The starting design is a 92-residue helical minibinder set against a DUF4406 domain-containing protein from Bacillota.

Starting design: MSLRGLISEFARELARNVSPEAIARFGQRAMDVNTAEDVAEELRFMGEEASPEAQRLAEEIAERVLAGGDPEEAFRQLDAVLNEGLRLALQQ

Target: MKKLFISQPMRGLKDEEILKAREEIRIKAEKEIGESVELIDSFIEDYPGEINKSIPVWYLGKSIQFLSQADVAYFGGDWRNARGCNIEHEIAVQYGINRLED

Structure prediction before any mutation:
Amino acid sequence: MKKLFISQPMRGLKDEEILKAREEIRIKAEKEIGESVELIDSFIEDYPGEINKSIPVWYLGKSIQFLSQADVAYFGGDWRNARGCNIEHEIAVQYGINRLED
Amino acid sequence: MSLRGLISEFARELARNVSPEAIARFGQRAMDVNTAEDVAEELRFMGEEASPEAQRLAEEIAERVLAGGDPEEAFRQLDAVLNEGLRLALQQ
Repeated sequence: MKKLFISQPMRGLKDEEILKAREEIRIKAEKEIGESVELIDSFIEDYPGEINKSIPVWYLGKSIQFLSQADVAYFGGDWRNARGCNIEHEIAVQYGINRLED
Repeated sequence: MSLRGLISEFARELARNVSPEAIARFGQRAMDVNTAEDVAEELRFMGEEASPEAQRLAEEIAERVLAGGDPEEAFRQLDAVLNEGLRLALQQ
């Protein structure tokens, strides 16, 4: 089963809004790909156990590890206006990970 | 009160009212802030999730962030809140 990485803006959204948007993206991705997909679980329950200078960068690093597992990366919503999404997108471009984009 | 003092009080209020997992999710959401306005909105969101006192502190910090107008300084202020909040929440 193909693995789908979802990149979407998270700022200003409650967890339930993020999960709803992820389900909508899964449906669009399956339609475009023509088969069922397995979502890579990017709701990271881990957190840094040491004092960090940038927790957002720590999470971006974790997100990149998940991106490394993707058969397809879907960039959804207003992703072009989200700093983290743009960085993930550039990685996908530079390393040849297949993309779908809203 | 000083901005550093406001940040410390806000971080303590977060740690008292939300779990380490919740603070981590705030940090994950912060990957996507672009501007000082985004930082201000994120601080307000964190305050609303925590407590009425956190809401008041978040608004004071947000006003200072917007008055400064420098996105990089705003990012550092958000990072300071998140780092201190998580540190306190994990301290037990």

The binder's second helix lies across target M10, Y47, P56 and Y59, ending beside the target segment from A82 to G84. Its third helix meets the target loop from R11 to K14, and its fifth runs past target Y47 and I55. All structures and outcomes here come from computational prediction, and none is measured. Each step makes one or more swaps in the binder, starting from the best design so far.

## Step 1: D32->L

Binder D32 hydrogen-bonds to the backbone of target M10 and G84 and touches P9, R11 and A82. What happens with leucine here?

Prediction: The swap is predicted to destabilize the complex. Leucine rests against target P9, M10, A82 and G84, but its side chain cannot hydrogen-bond, which probably explains the loss.

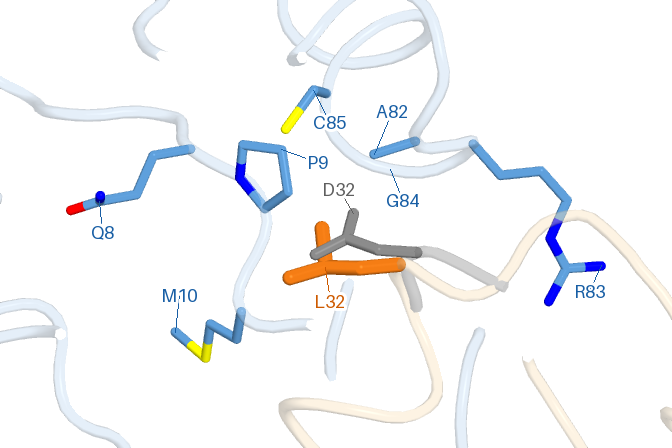
D32->L, with the old side chain gray, the new one orange, and target residues including P9, M10 and G84 blue. Only one of the repeated predictions is pictured each time, with dashes for its possible hydrogen bonds; the text counts only contacts that most of the models share.

## Step 2: A24->F, D79->H, L86->M

Binder A24 touches target Y47 and Y59, D79 grazes K53, S54 and P56, and L86 lies against Y47, P48 and I55. How do these swaps fare together?

Prediction: The variant scores below the start. F24 meets target E45, D46 and Y47 but leaves Y59, H79 reaches I55, and M86 keeps only Y47. Disturbed packing around the two tyrosines may be responsible, though no swap is isolated.

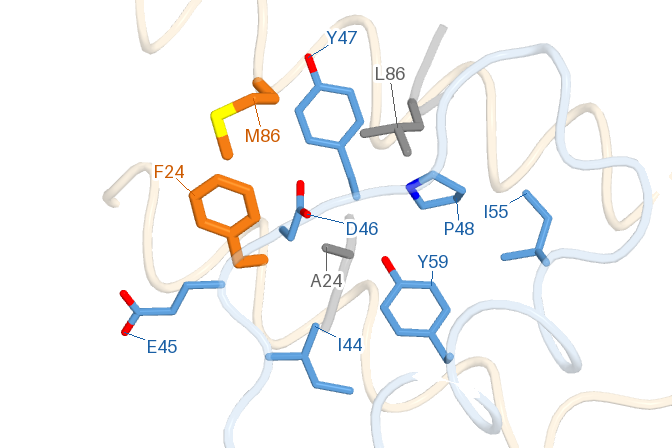
A24->F and L86->M beside target Y47, P48, I55 and Y59.

## Step 3: D79->E

Binder D79 only brushes target K53, S54 and P56. Does a longer acid change anything?

Prediction: Predicted binding is essentially unchanged, and the swap is not kept. E79 hydrogen-bonds to target S54, a bond that may be worth little more than the ones it could make with water.

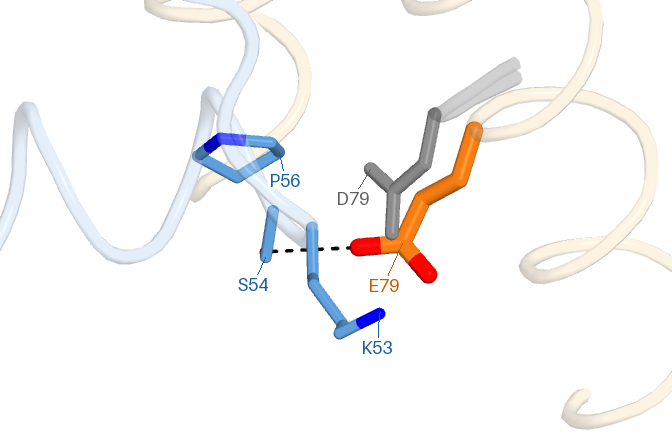
D79->E near target K53, S54 and P56.

## Step 4: D38->Y

Binder D38 forms a salt bridge with target R11. What follows when tyrosine replaces it?

Prediction: The swap is predicted to be tolerated, but is not carried forward. Y38 lies against target R11 and hydrogen-bonds to it, plausibly making up for the lost charge pair.

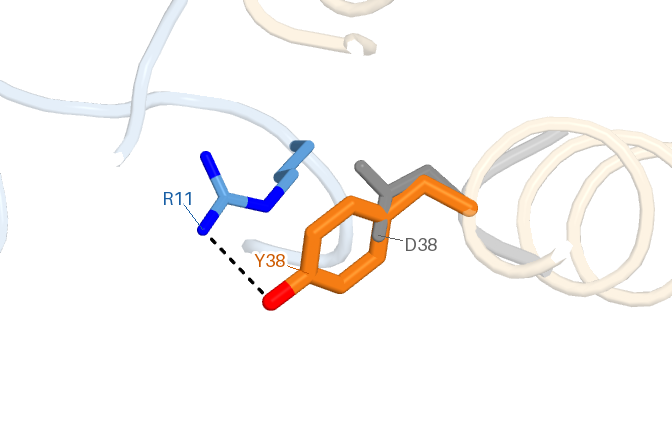
D38->Y beside target R11.

## Step 5: A24->G

Binder A24 rests on target Y47 and Y59. What does removing its methyl group do?

Prediction: The variant scores about level with the start, which stays in place. G24 gives up that packing, but its backbone hydrogen-bonds to target Y59, perhaps an even trade.

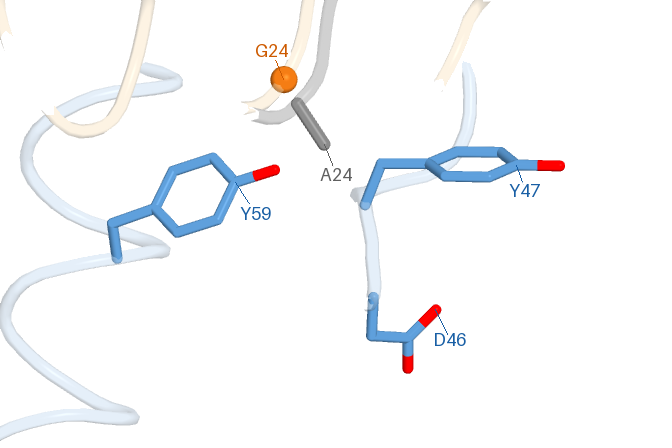
A24->G near target D46, Y47 and Y59.

## Step 6: P20->W, G27->H, Q28->L

Binder P20 touches target Y47, and G27 skims I55, P56 and Y59. Binder Q28 contacts target M10 and Y59 and hydrogen-bonds to the S42 backbone. What is the combined effect?

Prediction: Predicted binding is reduced. W20 stays on target Y47, H27 meets I55 and Y59, and L28 contacts M10, I44 and Y59. Losing glutamine's hydrogen bond is one plausible cause, although the other swaps could contribute.

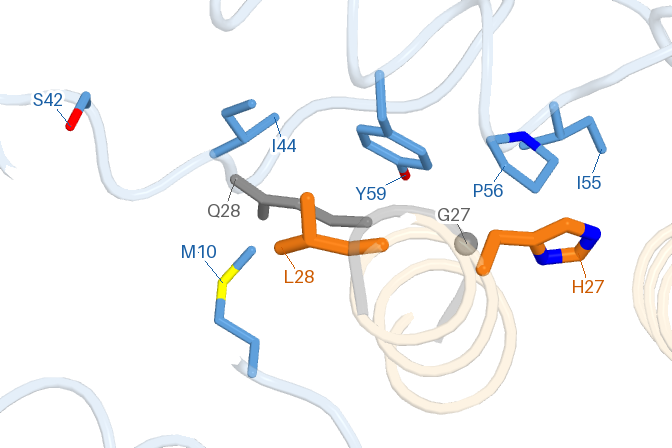
Q28->L and G27->H among target M10, S42, I55 and Y59.

## Step 7: D32->W

Binder D32 links the backbones of target M10 and G84. How does a large aromatic residue compare?

Prediction: It underperforms the start in silico. W32 spreads over target P9, M10, A82, G84, C85 and E88. As with leucine, added packing seems a poor substitute for aspartate's hydrogen bonds.

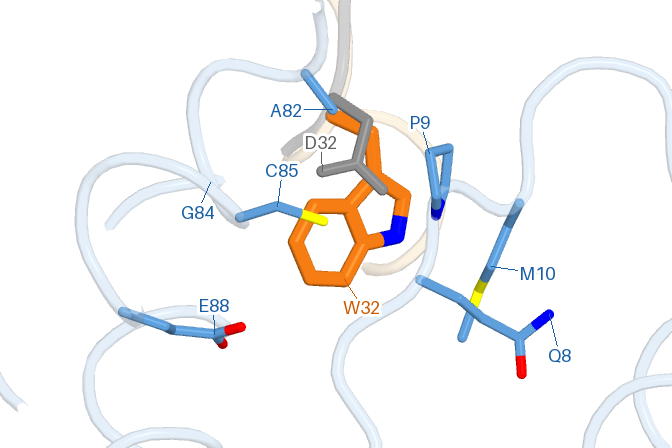
D32->W among target P9, M10, G84, C85 and E88.

## Step 8: R25->Y, M31->W, N34->Y

Binder R25 grazes target D15 and F43, M31 nestles against P56, Y59 and L60, and N34 touches N81. What do three aromatic replacements do?

Prediction: Together they are predicted to be severely damaging. The binder can no longer be placed reliably, so there are no new contacts to interpret. Crowding at position 31 is possible, but only a guess.

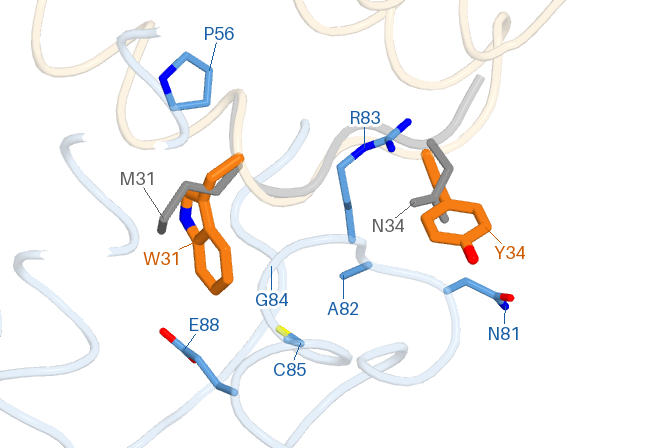
M31->W and N34->Y with target P56, N81, R83 and G84.

## Step 9: M31->G, D38->M, E49->G

Besides touching target P56, Y59 and L60, binder M31 makes a backbone-to-backbone hydrogen bond with G84. Binder D38 pairs with target R11, and E49 hardly reaches K14. How does this set compare?

Prediction: The set is predicted to be tolerated, and is not kept. G31 loses the packing but retains the backbone bond, M38 rests on target R11, and G49 has no stable contact. Binder E41 now forms a salt bridge with target R11, which may compensate.

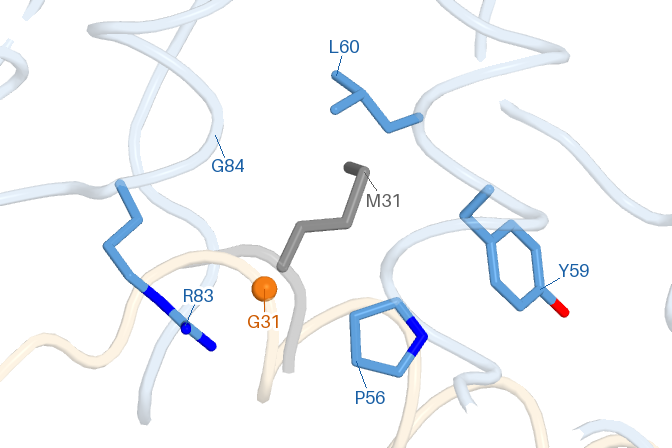
M31->G near target P56, Y59, L60 and G84.

## Step 10: R29->S, N83->S, L90->W

Binder R29 touches target M10 and hydrogen-bonds to the L13 backbone. Binder N83 bonds to the backbone of target N52 and K53, and L90 touches Y47. What results from replacing all three?

Prediction: Predicted binding is about the same, so the start remains the best design so far. S29 bonds to the target M10 backbone, S83 merely brushes I55, and W90 stays on Y47. New bonds from binder Q28 and D79 to the target backbone may offset those lost.

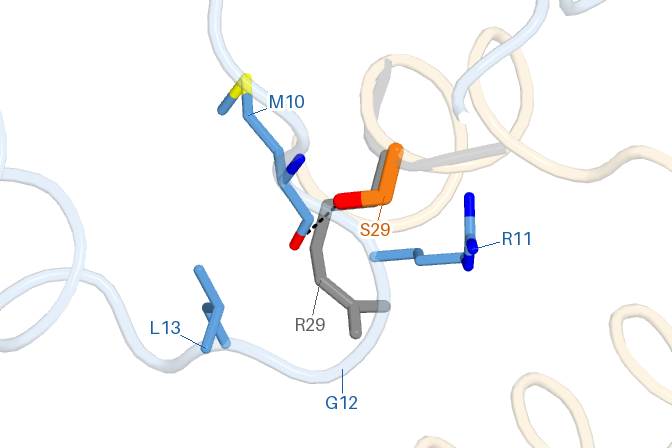
R29->S beside target M10, R11, G12 and L13.

## Step 11: A24->P

Binder A24, early in the second helix, contacts target Y47 and Y59. What does proline do here?

Prediction: The swap is predicted to stabilize the complex, giving a new best design so far. P24 touches target E45 as well as both tyrosines. Binder P20 trades packing on target Y47 for a hydrogen bond from its backbone, and binder Q28 gains one to the target I44 backbone. Proline is often accommodated near the start of a helix, and its ring may add both rigidity and fit.

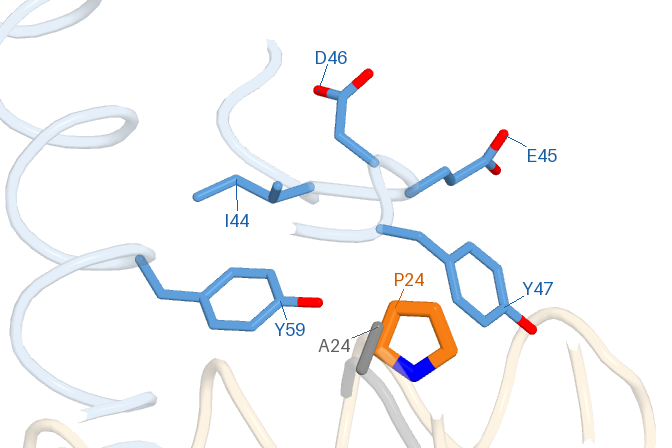
A24->P beside target E45, Y47 and Y59.

## Step 12: A30->D, D79->V, L90->V

With P24 in place, binder A30 touches target P56, D79 hydrogen-bonds to the I55 backbone, and L90 rests on Y47. How do these swaps fare?

Prediction: The variant scores far below the best design so far. D30 scarcely reaches target P56, V79 contacts P56 without the hydrogen bond, and V90 has no lasting contact. A charge beside nonpolar P56 could be costly, but so could either of the other losses.

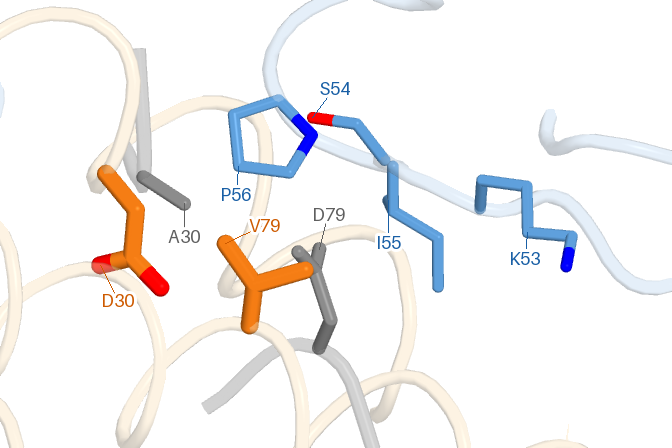
D79->V and A30->D near target S54, I55 and P56.

## Step 13: R29->Q

Binder R29 now touches target M10 and R11, bonds to the L13 backbone and forms a salt bridge with D15. What happens without its charge?

Prediction: Predicted binding is effectively unchanged, and the swap is not adopted at this step. Q29 keeps the packing and bonds to the backbones of both target M10 and L13, which may balance the missing salt bridge.

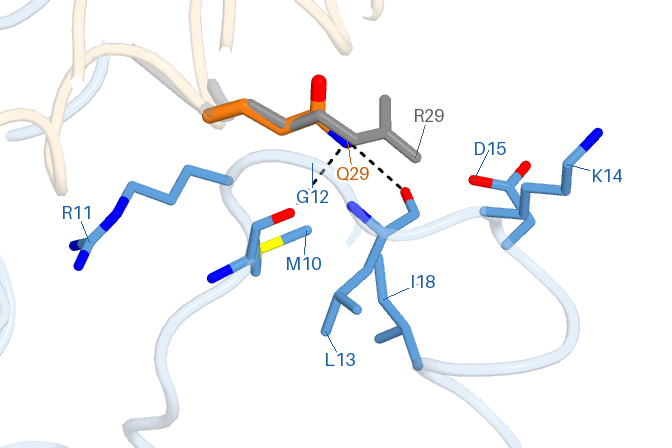
R29->Q beside target M10, R11, L13 and D15.

## Step 14: M31->F

Binder M31 lies against target P56, Y59, L60 and S63. How does another hydrophobic side chain compare?

Prediction: Phenylalanine is predicted to destabilize the complex greatly. F31 keeps target P56, L60 and the G84 backbone bond, but loses Y59 and S63. Glycine shed more packing in a tolerated set, so the rigid ring's bulk is a likelier cause than lost contact.

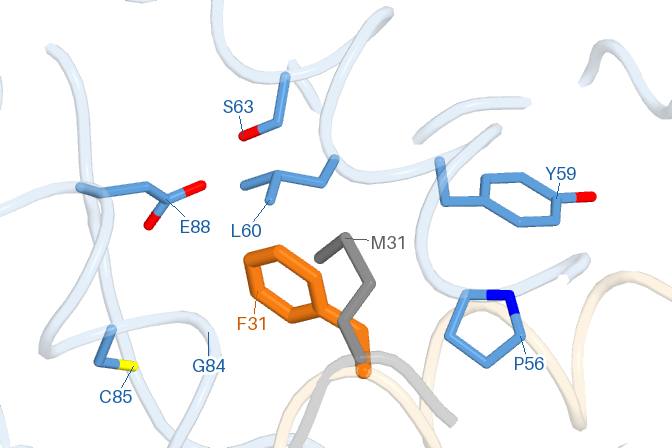
M31->F among target P56, Y59, L60, S63 and G84.

## Step 15: R29->N, D79->Y, N83->V

Binder R29, D79 and N83 hydrogen-bond to the target backbone at L13, I55 and N52, respectively, and R29 also pairs with target D15. What do these replacements do?

Prediction: They are predicted to be damaging. N29 touches only target R11, Y79 leans on I55, and V83 makes no persistent contact. Losing all those bonds at once probably matters, although each swap's share is unknown.

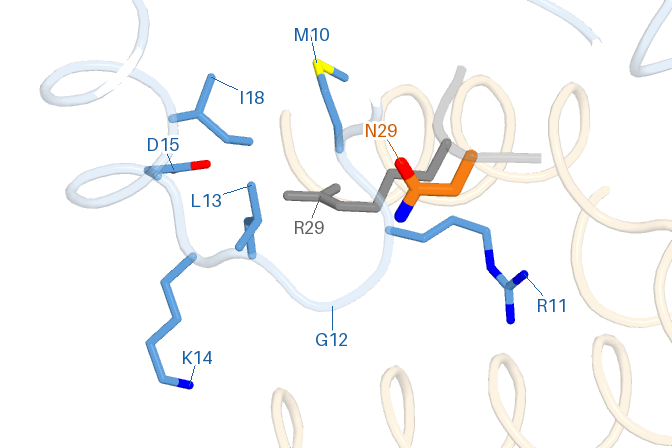
R29->N near target M10, R11, L13 and D15.

## Step 16: Q28->W, F45->N, L66->F

Binder Q28 bonds to the backbone of target S42 and I44, F45 covers G12, L13 and K14, and L66 has no regular target contact. How does the variant compare?

Prediction: It underperforms the best design so far in silico. W28 contacts target M10, I18, F43, I44 and Y59 without the hydrogen bonds, N45 just grazes G12, and F66 remains uninvolved. The lost bonds, the uncovered loop or both may be responsible.

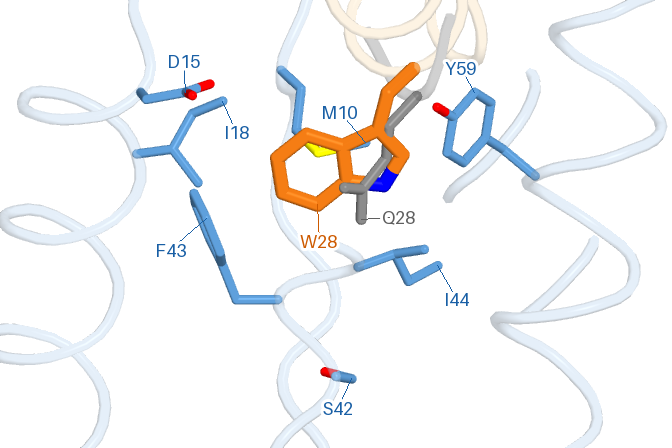
Q28->W among target M10, I18, S42, F43, I44 and Y59.

## Step 17: R29->Q, E42->Q, L90->Q

Binder R29 engages target M10, R11, L13 and D15, E42 bonds to the G12 backbone, and L90 touches Y47. What do three glutamines do?

Prediction: Predicted binding is greatly improved, and all three swaps are carried forward. Q29 bonds to the backbone of target M10 and L13, Q42 keeps the G12 bond, and Q90 stays on Y47. Binder V33 also gains contact with target R11. These modest changes do not explain so large a gain. R29->Q alone made little difference, which points to the other swaps or to the combination.

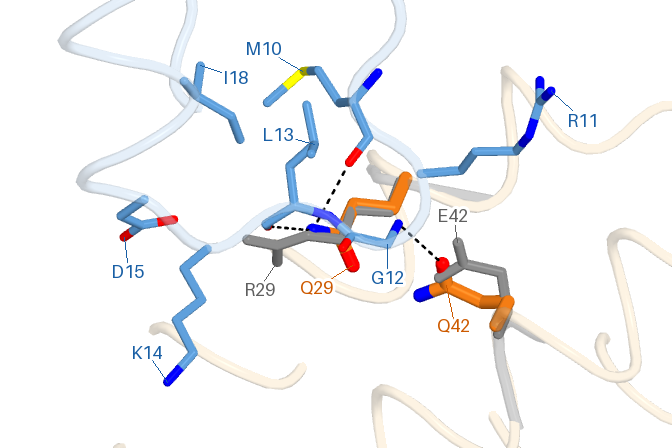
R29->Q and E42->Q beside target M10, R11, G12 and L13.

## Step 18: Q28->H

Binder Q28 touches target M10, I44 and Y59 and bonds to the backbone of S42 and I44. What happens with a different polar side chain?

Prediction: Histidine scores far below the best design so far. H28 keeps the same packing partners but neither hydrogen bond. Its ring probably cannot reproduce the reach and geometry of glutamine's amide.

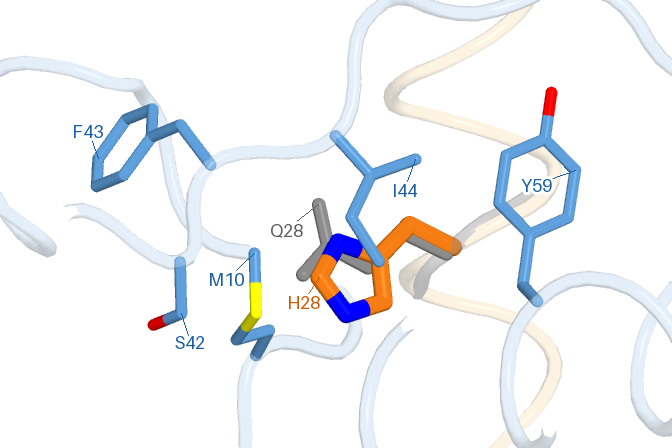
Q28->H among target M10, S42, I44 and Y59.

## The resulting design

The best design overall comes from step 17. It carries A24->P, R29->Q, E42->Q and L90->Q, scores far above the start, and has a confidently predicted interface.

Final design: MSLRGLISEFARELARNVSPEAIPRFGQQAMDVNTAEDVAEQLRFMGEEASPEAQRLAEEIAERVLAGGDPEEAFRQLDAVLNEGLRLAQQQ

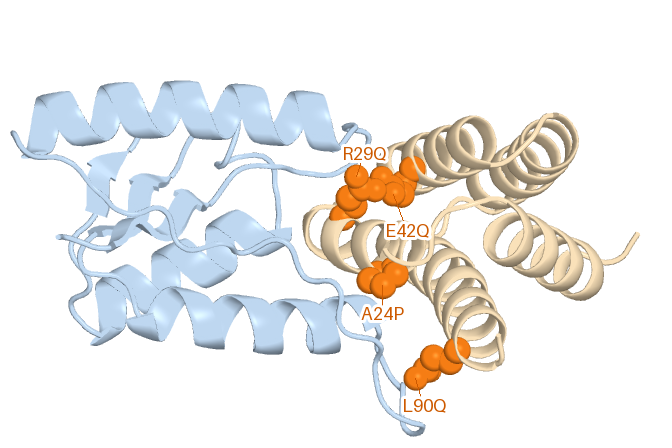
The final complex, with the target pale blue, the binder pale orange, and side chains that differ from the start as orange spheres.

## What this target wants

The predictions favor a binder that hydrogen-bonds to the target's exposed backbone. The clearest cases are glutamine at binder position 28, facing target S42 and I44, and aspartate at 32, facing target M10. Every variant replacing either scores lower, even when the new side chain touches more of the target.

Shape also seems to matter. Proline is favored at binder position 24, against target E45, Y47 and Y59. Flexible methionine suits position 31, against target P56, Y59 and L60, although glycine is tolerated there in one combination. Glutamines at binder positions 29, 42 and 90 are favored as a set, with the first two bonding to the target loop from M10 to L13. The salt bridges from binder positions 29 and 38 each appear replaceable.

The predictions argue against aromatic rings at binder position 31, hydrophobic replacements at 32, and even polar histidine at 28. Less certainly, since the evidence comes from combined swaps, they favor keeping binder A30, F45 and L86 as nonpolar contacts and avoiding the simultaneous loss of hydrogen bonds from positions 29, 79 and 83.